Recognition of a DUF3122 domain-containing protein by a minibinder

The surface that this 63-residue minibinder covers on its target, a DUF3122 domain-containing protein from Cyanophyceae, comprises an exposed N-terminal strand, a hydrophobic helix, and a sheet face with its adjoining loops. All structures here are predicted, and the binding outcomes are computed from them rather than measured.

Target sequence: MSRIRTGFYYRFSPAHLDKQRCRVWLCGWLAIALLLFGSPSAASASTHRYSEAGDRVLWRSLQTLRDEHQTAWQIVFYKRMKAGETDSLNLRLVGFPGGAELTRQPLTISTRDGQTWTAFPVTDTPLPNTAGEYDLRPVMFELNGNPAIELYLPTAEPLKLTVPPFVIQEWKTVAQKAS

Starting binder sequence: DDEYYVARVPIDDDDDRLFIKKDGGNYHFYIYDFFENRYKPYYVEIDADDEDEIDVKFFEDDQ

The two are predicted to dock like this:
């Protein structure tokens, strides 16, 4: 079980400042600028291994991708194993709280060369209405190479999200983990 | 319209993402907890007690 951390911080050194007058305005501006521009590079670890109770192991890939309207989604692909056997191979989509809601309908997945799949929702995990979770075993079993794929999200208005090839490669690496 | 941003934050060993919603002049911060399956709100404190450094601290809002 993981617990949320209580805090974290950014530290920066402002230049060319009248400390008293500019501090409040600059702190807000710098914090916003850092958050907008400060994403770590792709060289940062985007996969992690977690040991879980009952001799379970979870490998996950976490990426931030943007939909066709440039709204960000957390795209979490994970493999859970128990005793070296695959227990689940799932994709979790996490949007902003109060953002677009995901119905509990299947996710449609396609490649540009016309392959299609229906990924069924995983129903035994309670999730907020802006998140969804889908069984990706059929996709990962059948997908050759690392093509980009299109996700057609089950939102009230149709919404498309493209998963680029380097993310597919990362998913295949996670799917191949044995321990 | 609302503005939506994501920042990567290295909390513990996790590669967590901070959701940031700008609502006019107000900023709202959330981290989605993958294992608890919920959004956790955060608030910010700005600590500028050193003239050479400004710390922007984020804390979970326990409510």
């Amino acid at each position: 079980m993981s617990r949320i951390r209580t805090g974290f911080y950014y530290r920066f050194s402002p230049a060319h400042l009248d400390k008293q007058r500019c501090r409040v305005w600059l702190c807000g501006w710098l914090a916003i600028a850092l958050l907008l521009f400060g994403s770590p590079s792709a060289a940062s670890a985007s996969t992690h291994r977690y040991s879980e109770a009952g001799d379970r192991v979870l490998w996950r890939s976490l990426q931030t991708l943007r939909d066709e309207h440039q709204t960000a989604w957390q795209i979490v692909f994970y493999k859970r194993m128990k005793a070296g056997e695959t227990d689940s191979l799932n994709l979790r989509l996490v949007g902003f709280p109060g953002g677009a809601e995901l119905t509990r309908q299947p996710l449609t997945i396609s490649t540009r060369d016309g392959q299609t799949w229906t990924a069924f929702p995983v129903t035994d995990t309670p999730l907020p209405n802006t998140a969804g979770e889908y069984d990706l075993r059929p996709v990962m079993f059948e997908l050759n190479g690392n093509p980009a794929i299109e996700l057609y999200l089950p939102t009230a208005e149709p919404l498309k999200l493209t998963v680029p090839p380097f993310v597919i490669q990362e998913w295949k690496t996670v799917a191949q983990k044995a321990s | 319209d609302d503005e939506y941003y994501v920042a990567r934050v290295p909390i513990d060993d996790d590669d967590d993402r901070l959701f940031i919603k700008k609502d006019g002049g107000n900023y709202h911060f959330y981290i989605y907890d993958f294992f608890e399956n919920r959004y956790k709100p955060y608030y910010v404190e700005i600590d500028a007690d050193d003239e050479d450094e400004i710390d922007v601290k984020f804390f979970e809002d326990d409510q």

Binder residues Ile54, Val56 and Phe58 pair through their backbones with target Phe12, Tyr10 and Phe8, while binder Val6, Phe19 and Tyr39 gather around target Phe96. Each step edits the template, meaning the best binder so far, and edits carry forward only when they improve on it.

In step 1, Asp33Arg with Val56Gly is predicted to impair binding. Val56 pairs with target Tyr10 and rests against Phe12; glycine does neither, and the binder adopts a different pose. Position 33 has little contact to lose. Glycine's flexibility may loosen the strand pairing, although the edits are not separated.

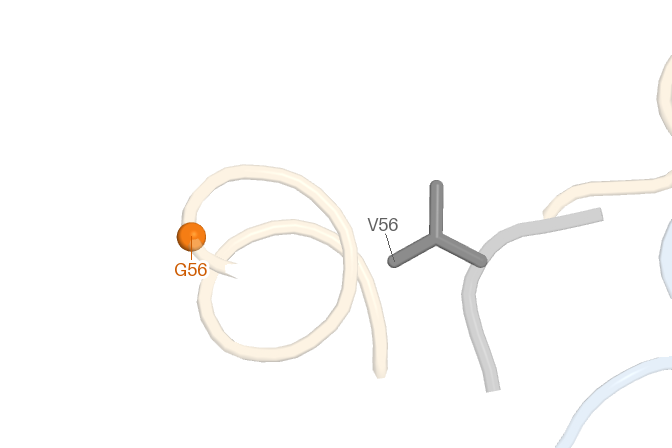
Val56Gly, with the old binder laid onto the new pose, the old side chain gray and the new residue orange; target residues, blue in close-ups, are too distant to appear. Here and below, any dashes link polar atoms that lie close in one sampled model; the discussion ignores those that don't recur across predictions.

Step 2, Asp15His with Glu36His, underperforms in silico. Asp15 grazes target residues including His48 and Arg60, and Glu36 grazes target Ile4. Neither histidine finds a lasting partner, and the pose shifts. Removing negative charge near a basic surface may contribute.

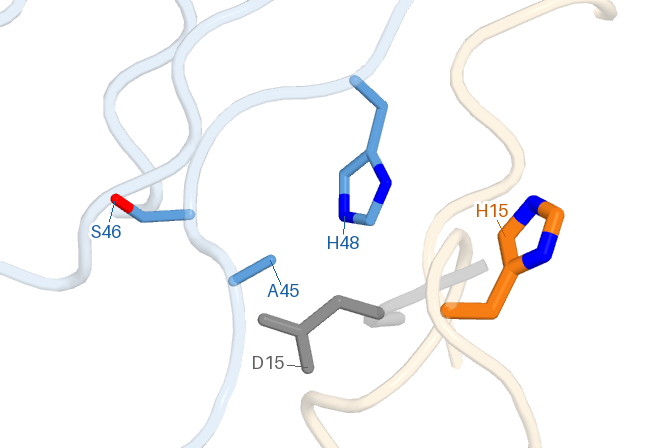
Asp15His beside target Ala45, Ser46 and His48.

Ala7Met with Arg8Thr, in step 3, is predicted to be tolerated. Methionine keeps the contact with target Leu35 and reaches Tyr10. Threonine retains the hydrogen bond to target Tyr10, which comes from the binder's backbone. With no net gain, neither edit is kept.

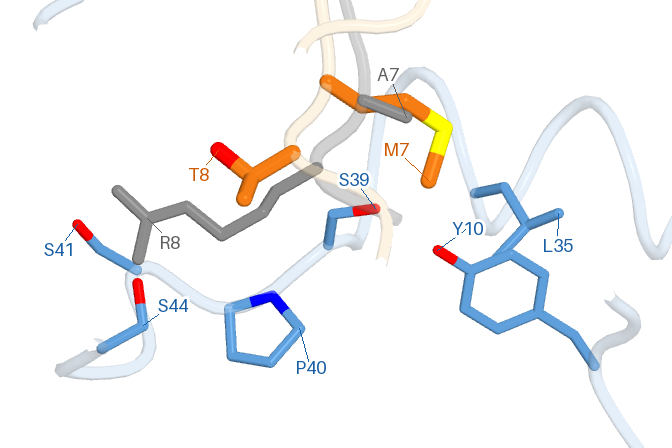
Arg8Thr and Ala7Met near target Tyr10, Leu35 and Pro40.

Step 4 introduces Phe19Glu and Tyr42Arg, and predicted affinity falls steeply. In the template, Phe19 lies over target Gln74, Val94, Gly95 and Phe96, while Tyr42 meets target Phe8 and hydrogen-bonds to the Arg5 backbone. The variant cannot be placed reliably, plausibly because charges suit these largely nonpolar sites poorly.

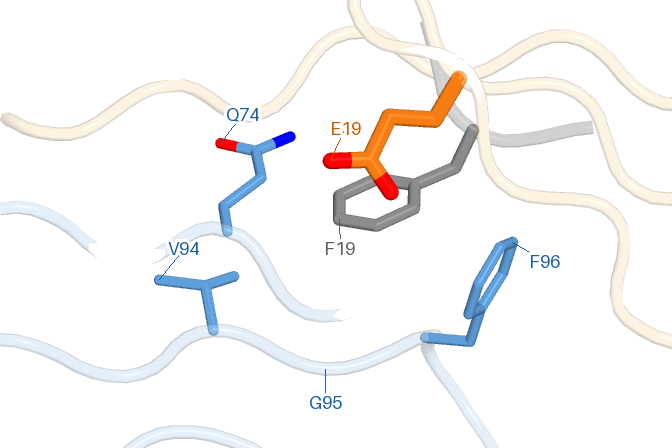
Phe19Glu laid onto the earlier pose, with target Gln74, Val94, Gly95 and Phe96.

With Phe19Leu and Asp50Asn in step 5, predicted affinity decreases. Leucine still touches target Phe96 but gives up Gln74, Val94 and Gly95. Position 50 makes no lasting contact in either form, which suggests that position 19 needs the breadth of a ring as well as hydrophobicity.

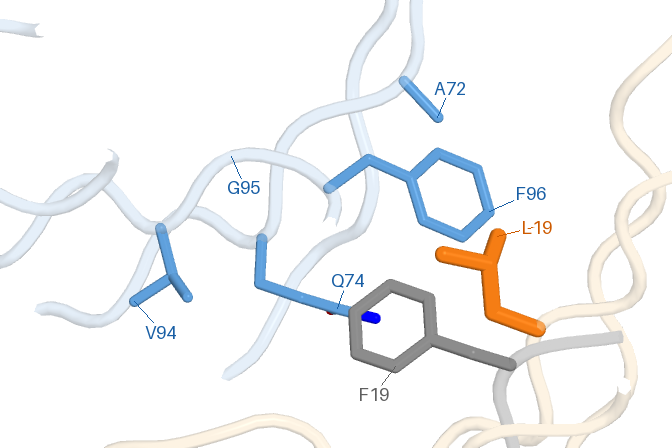
Phe19Leu among target Gln74, Val94, Gly95 and Phe96.

Step 6, Asp16Leu with Ile54Val, leaves predicted affinity about level and the template unchanged. Leu16 forfeits the salt bridge to target Arg60, which therefore appears dispensable. Val54 no longer reaches target Cys27, but preserves both the backbone pairing with Phe12 and the contact with Pro14.

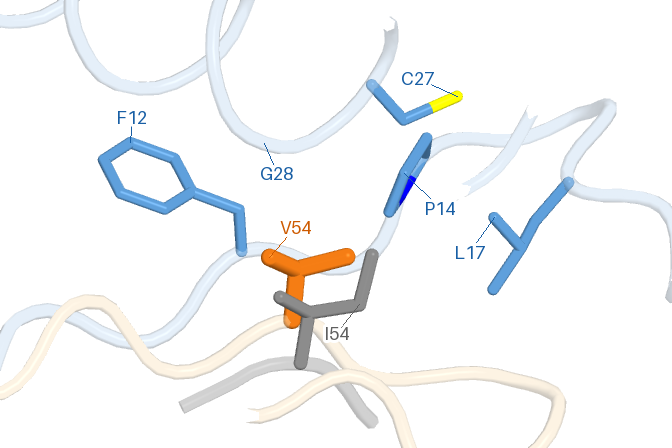
Ile54Val near target Phe12, Pro14 and Cys27.

In step 7, Tyr39His with Asp55Pro is predicted to be severely damaging. Tyr39 nestles among target Val94, Phe96, Pro97 and Pro128, hydrogen-bonding to Gly95 and Thr130, and Asp55 forms a salt bridge with target Arg11. No dependable complex emerges. Histidine may fall short of tyrosine's partners, and proline may distort the paired strand.

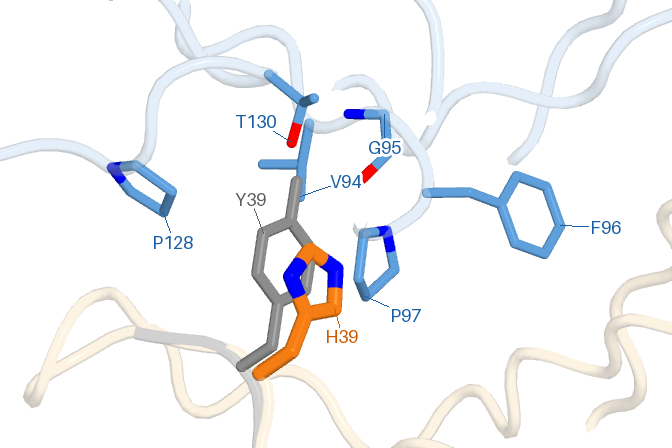
Tyr39His with target Val94, Phe96, Pro97, Pro128 and Thr130.

Phe19Lys and Val56Met, in step 8, greatly underperform in silico. The binder's placement becomes uncertain, so only the old contacts offer clues. Lysine brings charge to the patch around target Phe96, while methionine replaces a compact, strand-favoring residue against target Phe12.

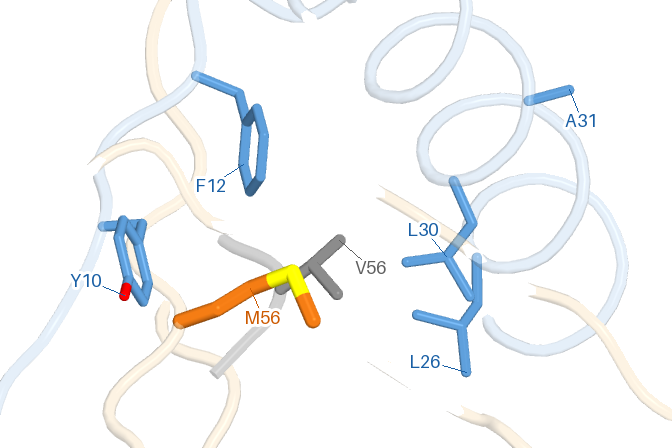
Val56Met near target Tyr10, Phe12 and Ala31.

Step 9 combines Asp12Glu with Tyr42Ser, and predicted affinity decreases sharply, leaving no trustworthy pose. Glutamate conserves the charge with which Asp12 engages target Arg5, whereas serine removes the ring that lies against target Phe8. The lost ring is the likelier cause, but it is not tested alone.

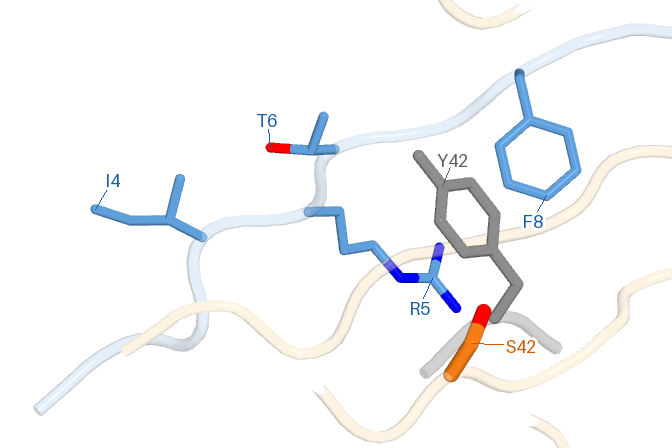
Tyr42Ser beside target Ile4, Arg5, Thr6 and Phe8.

Tyr4Arg with Phe35Ile, in step 10, is predicted to impair binding. Arginine remains against target Phe96, though without tyrosine's aromatic ring. Isoleucine loses touch with target Tyr50, and the neighboring binder residue Phe34 parts from target Leu58. Either lost ring could account for the decline.

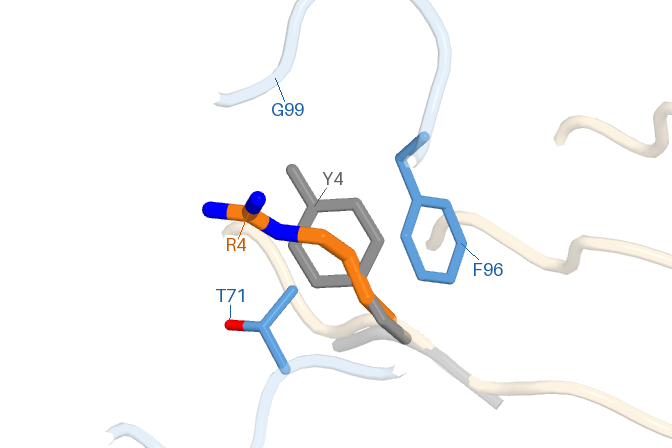
Tyr4Arg near target Thr71, Phe96 and Gly99.

Step 11, Ile31Phe with Glu51Phe, is predicted to be highly damaging. In the template, Ile31 abuts target Phe8 and Glu51 lies along target Lys19; the variant has no well-defined position. A ring at 31 may crowd its site, and a ring at 51 removes a complementary charge.

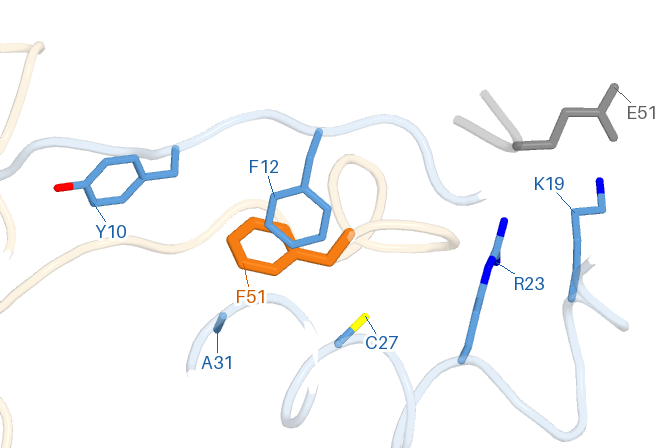
Glu51Phe laid onto the earlier pose, near target Phe12, Lys19 and Arg23.

With Asp33Val and Tyr42Ile in step 12, predicted affinity falls far below that of the template, and the pose is unresolved. Asp33 only brushes the target, while isoleucine lacks the ring and hydroxyl that Tyr42 offers target Phe8 and Arg5. Charged, small and aliphatic replacements have now all accompanied large losses, implicating Tyr42 despite the partner edits.

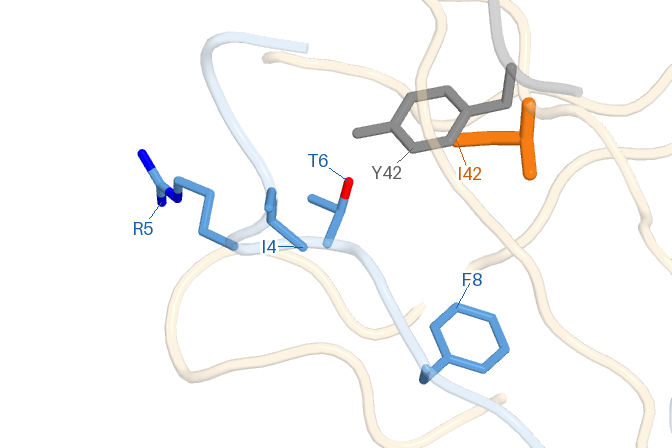
Tyr42Ile beside target Ile4, Arg5, Thr6 and Phe8.

In step 13, Ile46Phe with Asp55Glu is predicted to be tolerated. Ile46 scarcely reaches target Gly28, whereas phenylalanine covers Gly28, Trp29 and Ile32 on that helix. Glu55 keeps the salt bridge to target Arg11 and also meets Tyr9. The added contact brings no clear advantage, so the starting design remains the template.

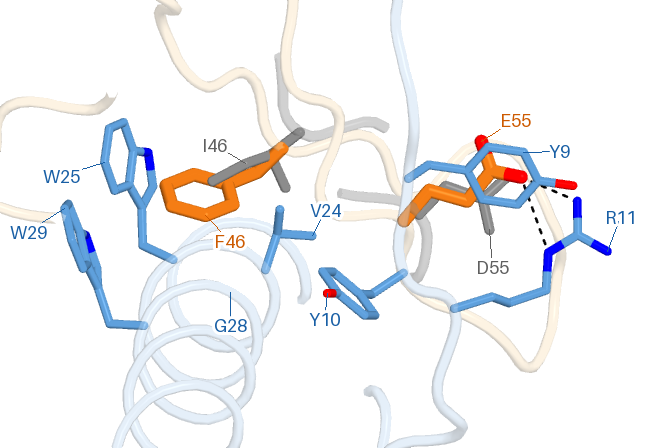
Asp55Glu and Ile46Phe with target Tyr9, Arg11, Gly28 and Trp29.

Step 14 introduces Val6Ile and Ile11Val, and predicted affinity rises. Ile6 keeps valine's contacts with target Thr64, Ala72 and Phe96 and extends to Trp73. Val11 stays against target Phe8 but releases Arg5. Fuller packing at position 6 is a reasonable explanation, though the gain belongs to the pair. Both edits enter the template.

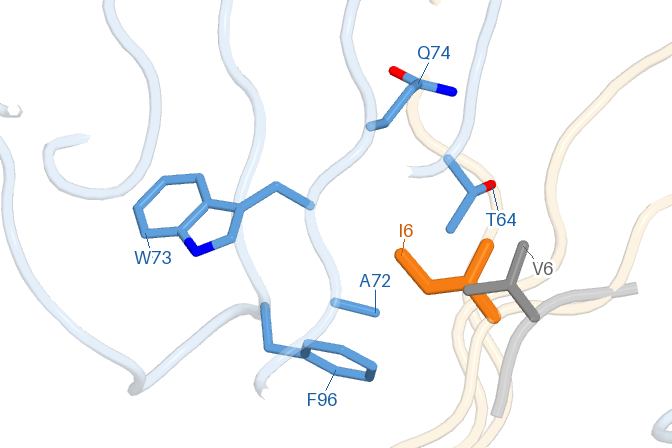
Val6Ile among target Thr64, Ala72, Trp73, Gln74 and Phe96.

Lys21Arg with Tyr39Phe, in step 15, underperforms the new template in silico. Phenylalanine remains against target Val94, Pro97 and Pro128, but loses the hydrogen bonds to the Gly95 backbone and Thr130, along with the Phe96 contact. Arg21 loses lysine's faint touch on target Phe96. The tyrosine hydroxyl probably matters, although arginine may share the cost.

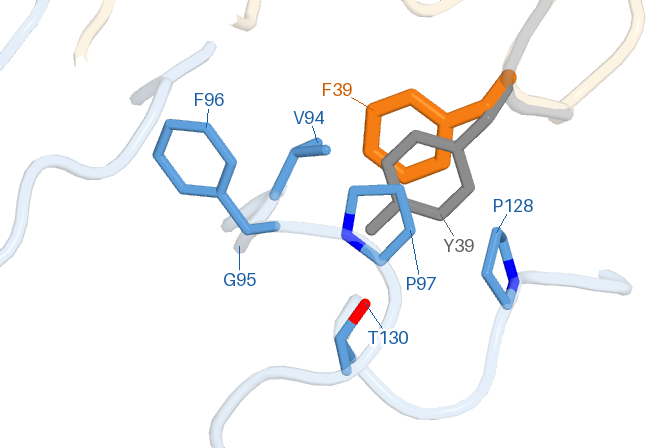
Tyr39Phe with target Val94, Gly95, Phe96, Pro128 and Thr130.

In step 16, Arg8Pro with Lys57Arg is predicted to improve binding. Proline exchanges a backbone hydrogen bond to target Tyr10 and contact with Pro40 for packing against Leu36. Arg57 stays on target Tyr9, despite the like charge of nearby Arg11. Elsewhere, binder Tyr4 and Ile6 gain contact with target Thr71 and Gln74, while binder Arg17 leaves target Leu62. Proline may stiffen its loop favorably, but its effect is not isolated. Both edits carry forward.

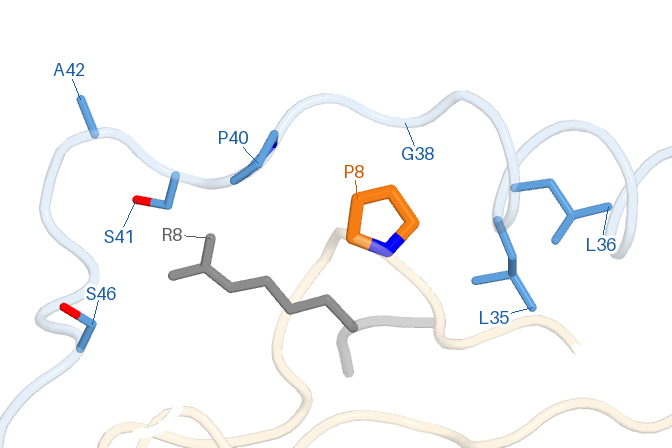
Arg8Pro near target Leu35, Leu36 and Pro40.

Step 17 pairs Lys21Arg with His28Ser, and predicted affinity decreases. Arginine reproduces lysine's contact with target Phe96 and hydrogen bond to the Pro97 backbone, and position 28 has no stable target partner, so the local contacts do not explain the result. Farther off, binder Asp13 and Tyr39 lose target His48 and Phe96, respectively. Neither edit is kept.

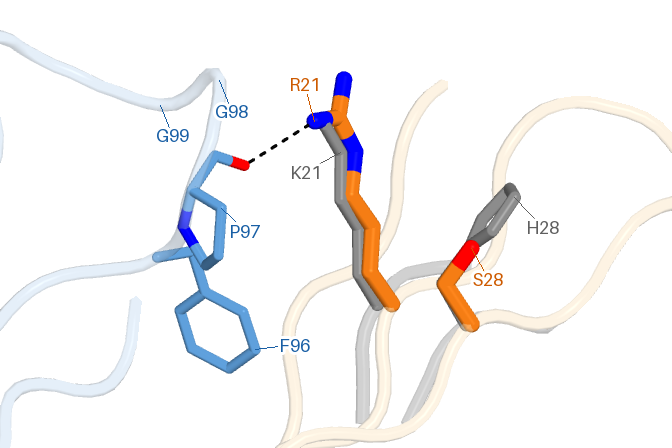
Lys21Arg and His28Ser with target Phe96, Pro97, Gly98 and Gly99.

The best design overall carries Val6Ile, Arg8Pro, Ile11Val and Lys57Arg. It far outperforms the start in silico, and its interface is modelled with confidence.

Final binder sequence: DDEYYIAPVPVDDDDDRLFIKKDGGNYHFYIYDFFENRYKPYYVEIDADDEDEIDVRFFEDDQ

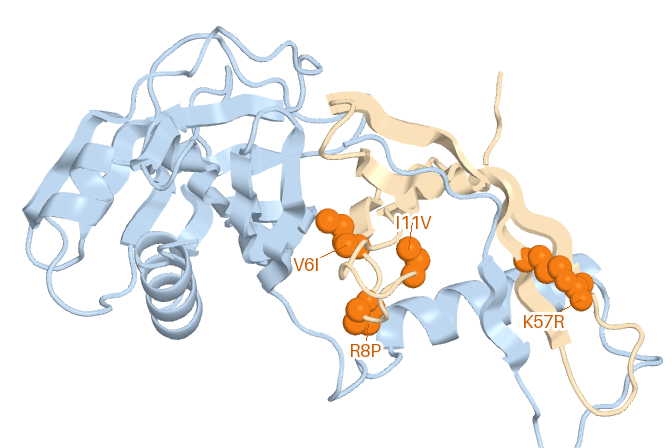
The final complex, with the target pale blue, the binder pale orange and side chains that differ from the start as orange spheres.

The predictions favor a binder that covers the regions around target Phe96 and Phe8 with aromatic side chains: phenylalanine at binder position 19, and tyrosine at 39 and 42. They also favor keeping the rings at 4 and 35, and an intact strand from 54 to 58, with valine at 56, paired along the target's N-terminal strand. Isoleucine at 6 with valine at 11, and proline at 8 with arginine at 57, are predicted to be advantageous as pairs.

Binder positions 7, 16 and 46 appear to accept larger or more hydrophobic residues without benefit, and 54 and 55 accept conservative changes. Allowing for the fact that every edit has a partner, the predictions argue against charge or a smaller side chain at 19, replacing the tyrosine at 39 or 42, arginine at 21, phenylalanines at 31 and 51 together, and glycine or proline within the paired strand.